# A nanobody against a Pseudonocardia immunity protein

A phenylalanine on a short helix is the only aromatic residue in this site on immunity protein 35 of a Pseudonocardia polymorphic toxin system. Around it lie mostly aliphatic side chains, an accessible strand and a few charged residues.

The target, possibly one domain of the full protein: MSRTEVRRDDGELIGFVEPAPDGGGWRALAVFGAELATAPDRDSAIAEVRAAGLGVLAERWWYRDGEEWLPAAILEAAPGRVVAVVGDAAQFVGVIGNPDVAIPLTLTGPDAAALRRRAV

The starting nanobody: QVQLVESGGGSVQPGGSLRLSCVVSGYGFFIVPAGWFRQVPGKGLEWVSGIWWNIELTYYADSVKGRFTISQDNAKNTVYLQMNSLKPEDTAMYYCAARVFSDGSLRAKDYWGKGTQVTVSS

Predicted starting complex, target first:
Amino acid sequence: MSRTEVRRDDGELIGFVEPAPDGGGWRALAVFGAELATAPDRDSAIAEVRAAGLGVLAERWWYRDGEEWLPAAILEAAPGRVVAVVGDAAQFVGVIGNPDVAIPLTLTGPDAAALRRRAV
Amino acid sequence: QVQLVESGGGSVQPGGSLRLSCVVSGYGFFIVPAGWFRQVPGKGLEWVSGIWWNIELTYYADSVKGRFTISQDNAKNTVYLQMNSLKPEDTAMYYCAARVFSDGSLRAKDYWGKGTQVTVSS
Repeated sequence: MSRTEVRRDDGELIGFVEPAPDGGGWRALAVFGAELATAPDRDSAIAEVRAAGLGVLAERWWYRDGEEWLPAAILEAAPGRVVAVVGDAAQFVGVIGNPDVAIPLTLTGPDAAALRRRAV
Repeated sequence: QVQLVESGGGSVQPGGSLRLSCVVSGYGFFIVPAGWFRQVPGKGLEWVSGIWWNIELTYYADSVKGRFTISQDNAKNTVYLQMNSLKPEDTAMYYCAARVFSDGSLRAKDYWGKGTQVTVSS
């Protein structure tokens, strides 16, 4: 299944759309491959990516660590890759201006795609 | 470019209060976390308080918990630090910092204000 790039009017990549694996619709994806929404058709999925925009990178994300969901703050994104700080939200704030406090994770492929906008 | 400007510092007696403000300005930016740090000359930066912008989830260093309150006003792109029950050891230069996605960038950058002095003395 091929992903289609979704870009803003200024040419910036903001995400992807692809057919759902079960064939029953389309997926709207963030730049790093995590699901933003599902939609019944391609144009609707494109609209979901455009509604989310790049502002979605600034939202709180959730990282599955075994049986727990940990909060995550995105530092950098690329197709199939995301750099994030995960864990206690106090650690996220501590990273600002003090890079020695937290060690970010680089997540690729399926691991990047596994981040969620909601813990559930 | 994103710019952070602090205000509200000054001199106060022990037990007094001050309210710091940090205005974030610029085009096309999204704030991730924002927070306050402080520095006494000759010492390293100390994290004081932080807030997740869109969900207003707040965090505090143990040394200020119960005395300081961080908050935000989204309409004004401003983060506040209400400082109550001030002590001489709170004397420091206070800096606002924010991690921001801007200008279509896929990489967040840290922005810092120039600081505002808080002096607590008799």

Structures and outcomes are computed, not measured: each mutation is judged by how a structure prediction model scores the interface. Each variant is compared with the parent sequence, the best design up to that point. Numbering is sequential along each chain and follows no antibody scheme.

## The CDR1 loop

I31M gives a poorer predicted binder. Binder Ile31 only grazes target Ala58, and methionine finds no steady partner. So small a loss hardly explains the result, though the branched side chain may help shape the loop.

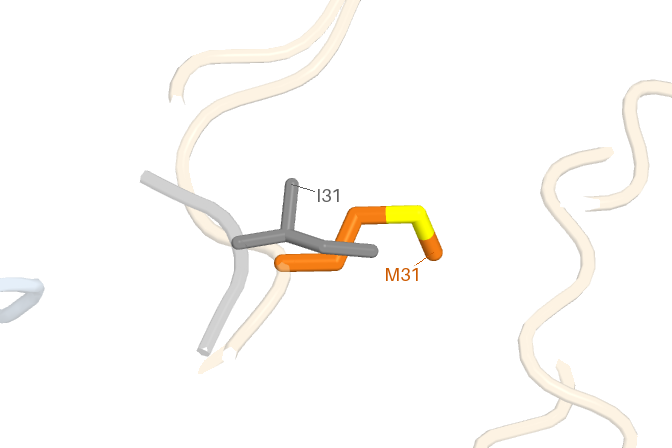
I31M, with no target residue near enough to draw; close-ups show the old side chain in gray, the new one in orange and target residues in blue. The close-ups each come from a single predicted structure, whose polar contacts are dashed; the text counts only contacts that most of the models share.

V32P is predicted to destabilize the complex. Binder Val32 rests against target Ala58, whereas the proline variant yields no reliable pose. Proline restricts the backbone and removes an amide hydrogen, either of which could disturb CDR1.

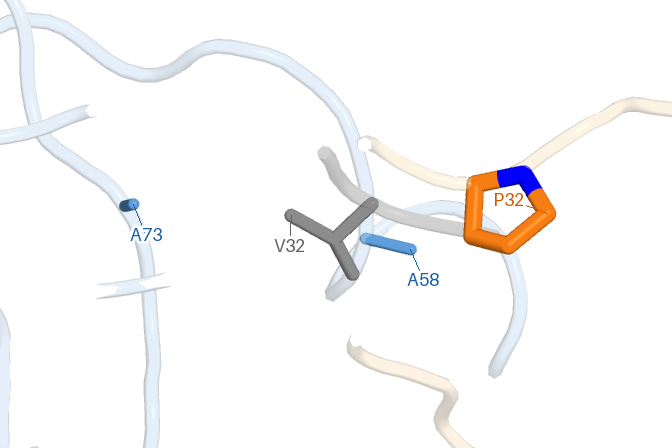
V32P, shown with target Ala58 and Ala73.

P33A is superior by the score and enters the parent sequence. Binder Pro33 packs against target Ile96, while alanine merely brushes Val93 and Ile96. Since direct contact weakens, the benefit may come from a freer backbone.

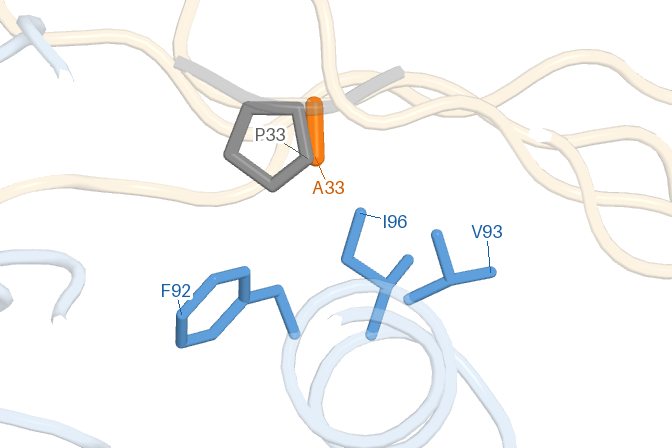
P33A, shown with target Phe92, Val93 and Ile96.

## CDR3 along the target strand

A108W makes predicted binding much weaker. Binder Ala108 packs against target Leu75, and their backbones share a hydrogen bond. With tryptophan, the model cannot place the nanobody confidently, suggesting that backbones this close leave no room for an indole ring.

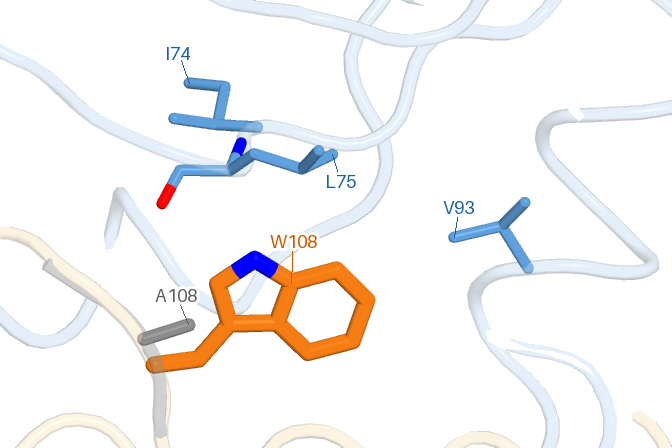
A108W, shown with target Ile74, Leu75 and Val93.

A108R is far inferior by the score. Again the pairing with target Leu75 gives way to an uncertain pose. Arginine is flexible and charged, tryptophan rigid and aromatic, so their shared bulk is the likeliest cause.

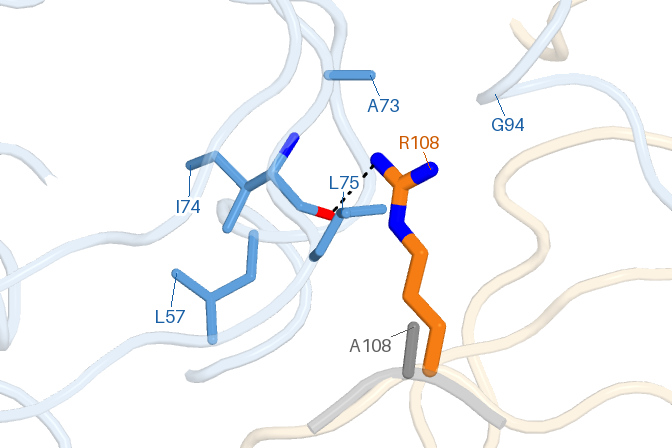
A108R, shown with target Leu57, Ala73, Ile74, Leu75 and Gly94.

L106Y leaves predicted binding about the same, and leucine stays. Both residues pack against target Val31 and Leu54 and form a backbone hydrogen bond with Ala77. Tyrosine gives up packing on Ala77 but adds hydrogen bonds to target Glu12 and the Leu13 backbone, while binder Asp103 gains a salt bridge to target Arg8. Binder Trp52 and Tyr59, however, lose target Ala89 and Ala90, respectively. The gains and losses may cancel.

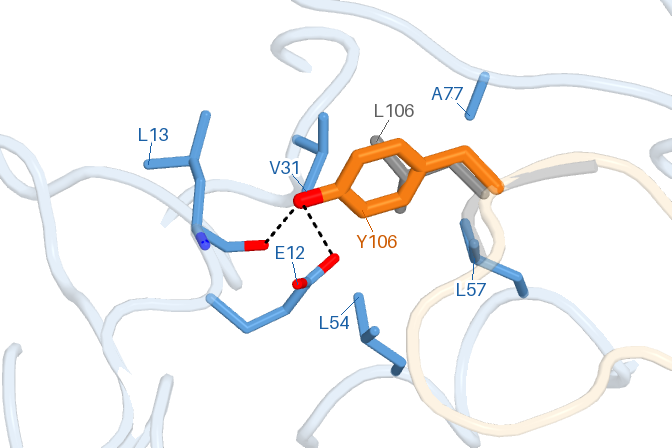
L106Y, shown with target Glu12, Leu13, Val31, Leu54, Leu57 and Ala77.

## The patch around target Ile96

A34P is neutral by the score and is not kept. At the end of CDR1, binder Ala34 lightly touches target Val93 and Ile96, and proline reaches only Val93. Binder Asp103 gains the salt bridge to target Arg8 and binder Trp112 gains packing on Ile96, while binder Trp52 loses target Pro71, with no evident net effect.

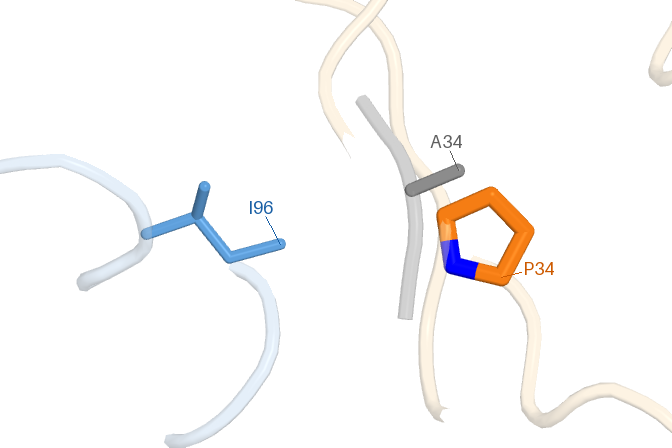
A34P, shown with target Ile96.

R99I is predicted to stabilize the complex and is carried forward. In the parent sequence, Arg99 of CDR3 lies against target Leu75 and Ile96. Isoleucine packs against Val95 and Ile96 instead, and binder Trp52 loses target Ala89. An aliphatic side chain probably suits this nonpolar patch because it fills space without burying an unpaired charge.

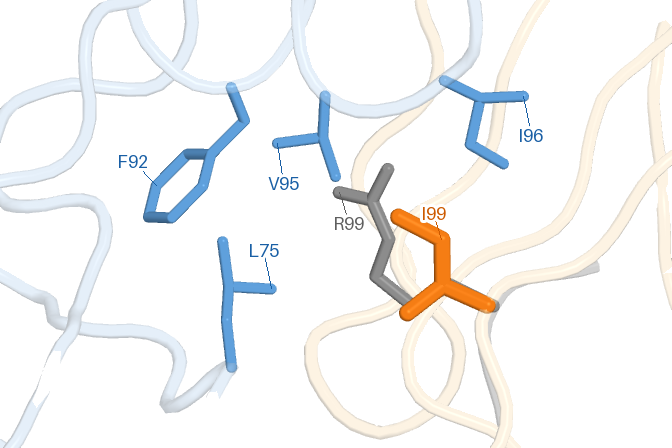
R99I, shown with target Leu75, Phe92, Val95 and Ile96.

## The flanks of CDR1 and CDR3

F30L weakens predicted binding. Binder Phe30 covers target Leu54 and Gly55, but leucine retains only Gly55, and binder Val32 and Phe101 both lose target Ala58. Glycine leaves the helix surface open, which plausibly suits a broad, flat ring.

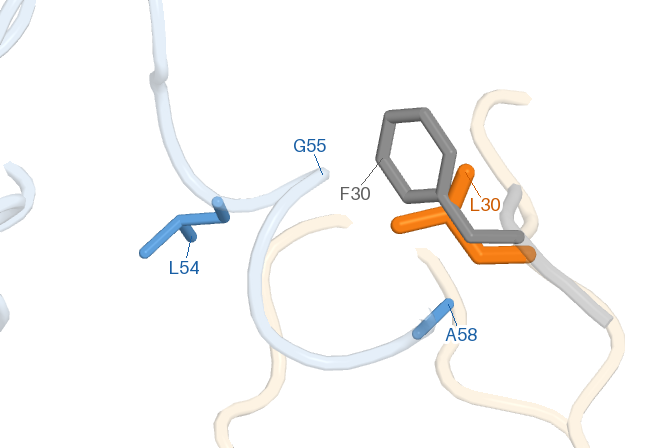
F30L, shown with target Leu54, Gly55 and Ala58.

R107M scores about level with the parent sequence, which keeps arginine. Binder Arg107 packs against target Glu76 and forms a salt bridge with it, and methionine preserves only the packing. The ion pair appears to add little, as is common where water competes for the charges.

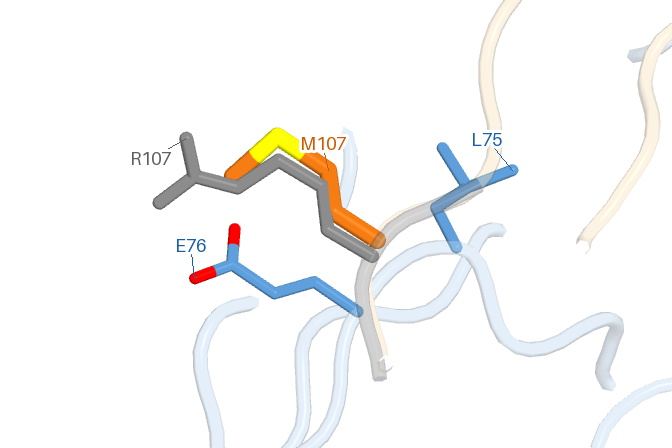
R107M, shown with target Leu75 and Glu76.

## CDR2 and the helix bearing target Phe92

W52V is a poorer predicted binder. Binder Trp52 spans target Ala73 on the strand and Phe92 on the helix, while valine contacts only Phe92. Bridging the two probably takes a large side chain.

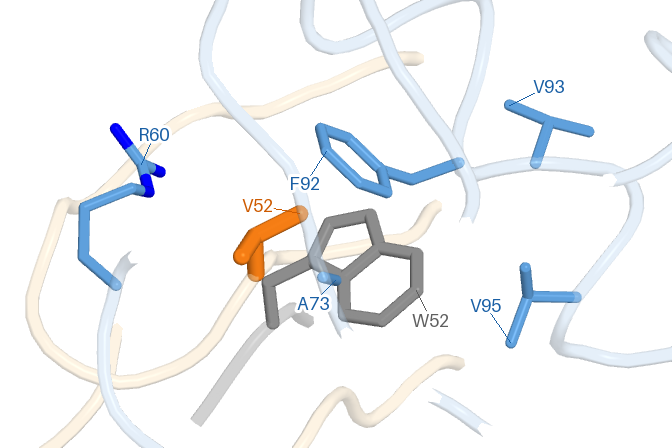
W52V, shown with target Arg60, Ala73, Phe92, Val93 and Val95.

Y59N strengthens predicted binding and joins the parent sequence. Binder Tyr59 packs against target Ala89 and Val93, and asparagine keeps only Val93. Other CDR2 residues gain packing: Trp52 on target Val85, Asn54 on target Glu59, and Ile55 on target Pro71. The smaller residue may let the whole loop settle more closely.

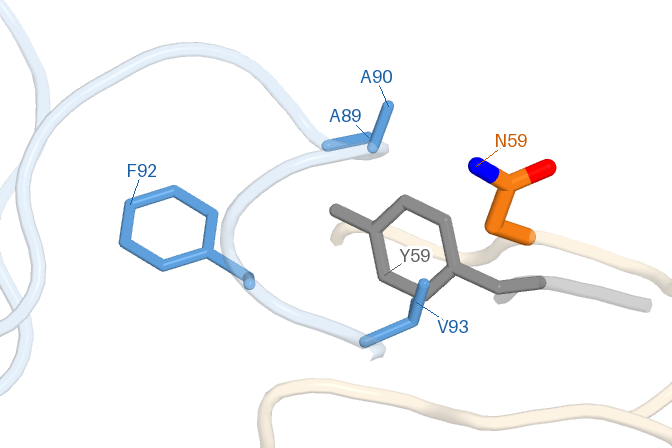
Y59N, shown with target Ala89, Ala90, Phe92 and Val93.

## The surface around target Leu54

F30V is predicted to destabilize the complex severely. Like phenylalanine, valine touches target Leu54 and Gly55, and it adds Ala58, but binder Ile55 loses target Pro71 and Ala73. A short side chain may reach the helix only by shifting the nanobody at the expense of CDR2.

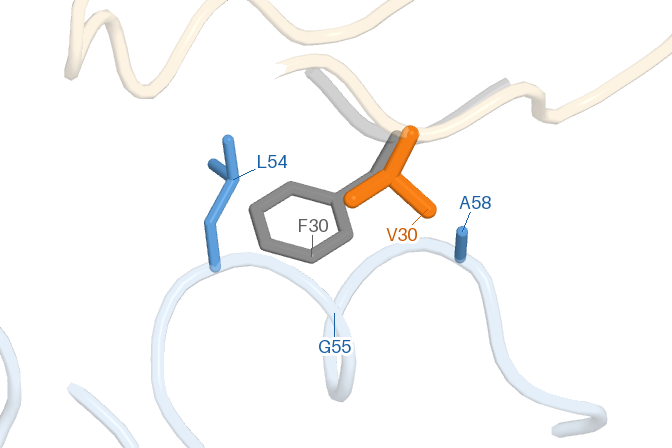
F30V, shown with target Leu54, Gly55 and Ala58.

F30L, now in the parent sequence containing Asn59, is again inferior by the score. Leucine keeps target Gly55 and trades Leu54 for Ala58. Binder Asn54 loses target Glu59, and binder Ile55 loses target Pro71 and Ala73. Together, the variants at position 30 suggest that the aromatic ring helps seat the neighbouring loops.

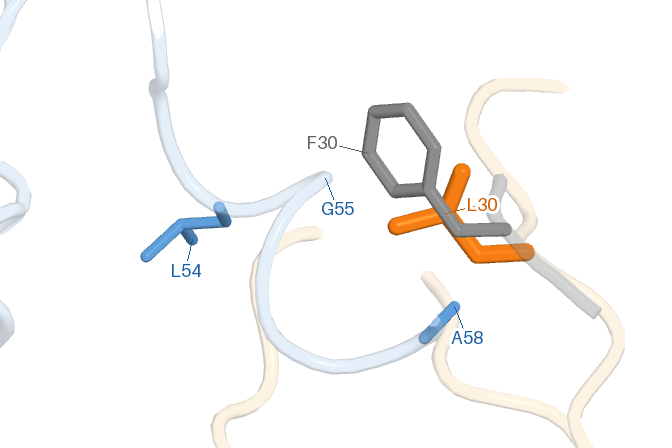
F30L, shown with target Leu54, Gly55 and Ala58.

G104N gives weaker predicted binding. Gly104 of CDR3 only skims target Arg8, Glu12 and Leu54, whereas asparagine hydrogen-bonds to Arg8. Yet binder Trp52 loses target Val85, and binder Asn54 loses both its packing on target Glu59 and its hydrogen bond to the target Ala58 backbone. Glycine may permit a loop shape worth more than the new bond.

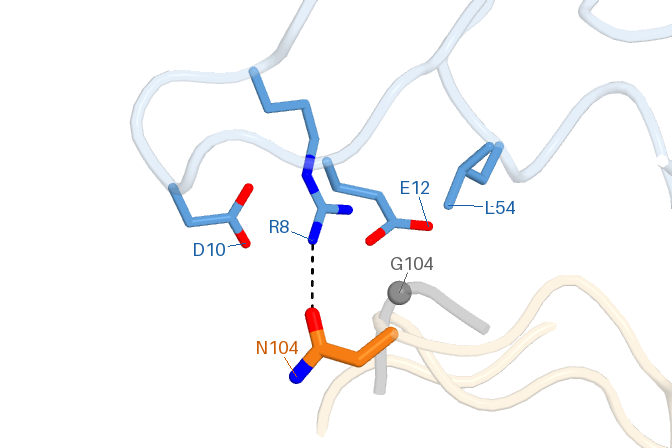
G104N, shown with target Arg8, Asp10, Glu12 and Leu54.

## The interface as a whole

The best design combines P33A, R99I and Y59N. It is a far better predicted binder than the starting nanobody, although confidence in its modelled interface is moderate.

Its sequence: QVQLVESGGGSVQPGGSLRLSCVVSGYGFFIVAAGWFRQVPGKGLEWVSGIWWNIELTNYADSVKGRFTISQDNAKNTVYLQMNSLKPEDTAMYYCAAIVFSDGSLRAKDYWGKGTQVTVSS

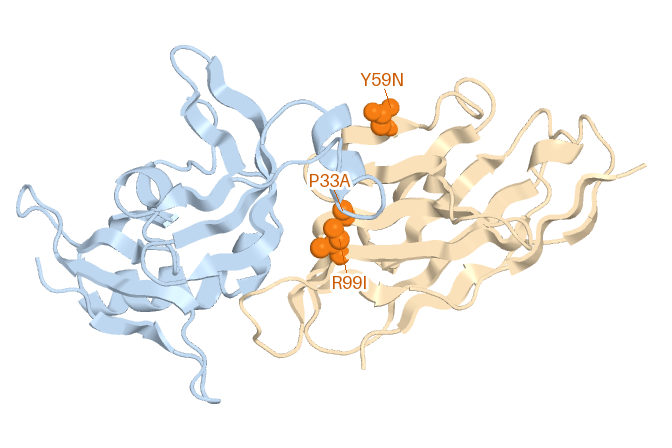
The final complex, with the target in pale blue, the binder in pale orange and side chains that differ from the start as orange spheres.

The predictions favor a largely nonpolar surface, with binder Phe30 over target Leu54 and Gly55, binder Trp52 between target Ala73 and Phe92, and aliphatic Ile99 against target Val95 and Ile96. Binder residues 106 and 108 hydrogen-bond through their backbones to target Ala77 and Leu75. Position 106 accepts leucine or tyrosine, whereas 108 appears to need a small side chain. Binder Phe101 packs against target Leu57, Ala58, Ile74 and Leu75, and framework residues Phe37, Trp47 and Trp112 cover target Val93 and Ile96, though these binder positions are untested.

In the supporting positions, the predictions favor Ile31, Ala33, Asn59 and Gly104. They disfavor bulk at 108, proline at 32 or 33, arginine at 99, and smaller aliphatic replacements for the rings at 30 and 52. Added polar contacts with target Arg8 and Glu12 bring no net predicted gain in these variants, each of which also loses packing in CDR2.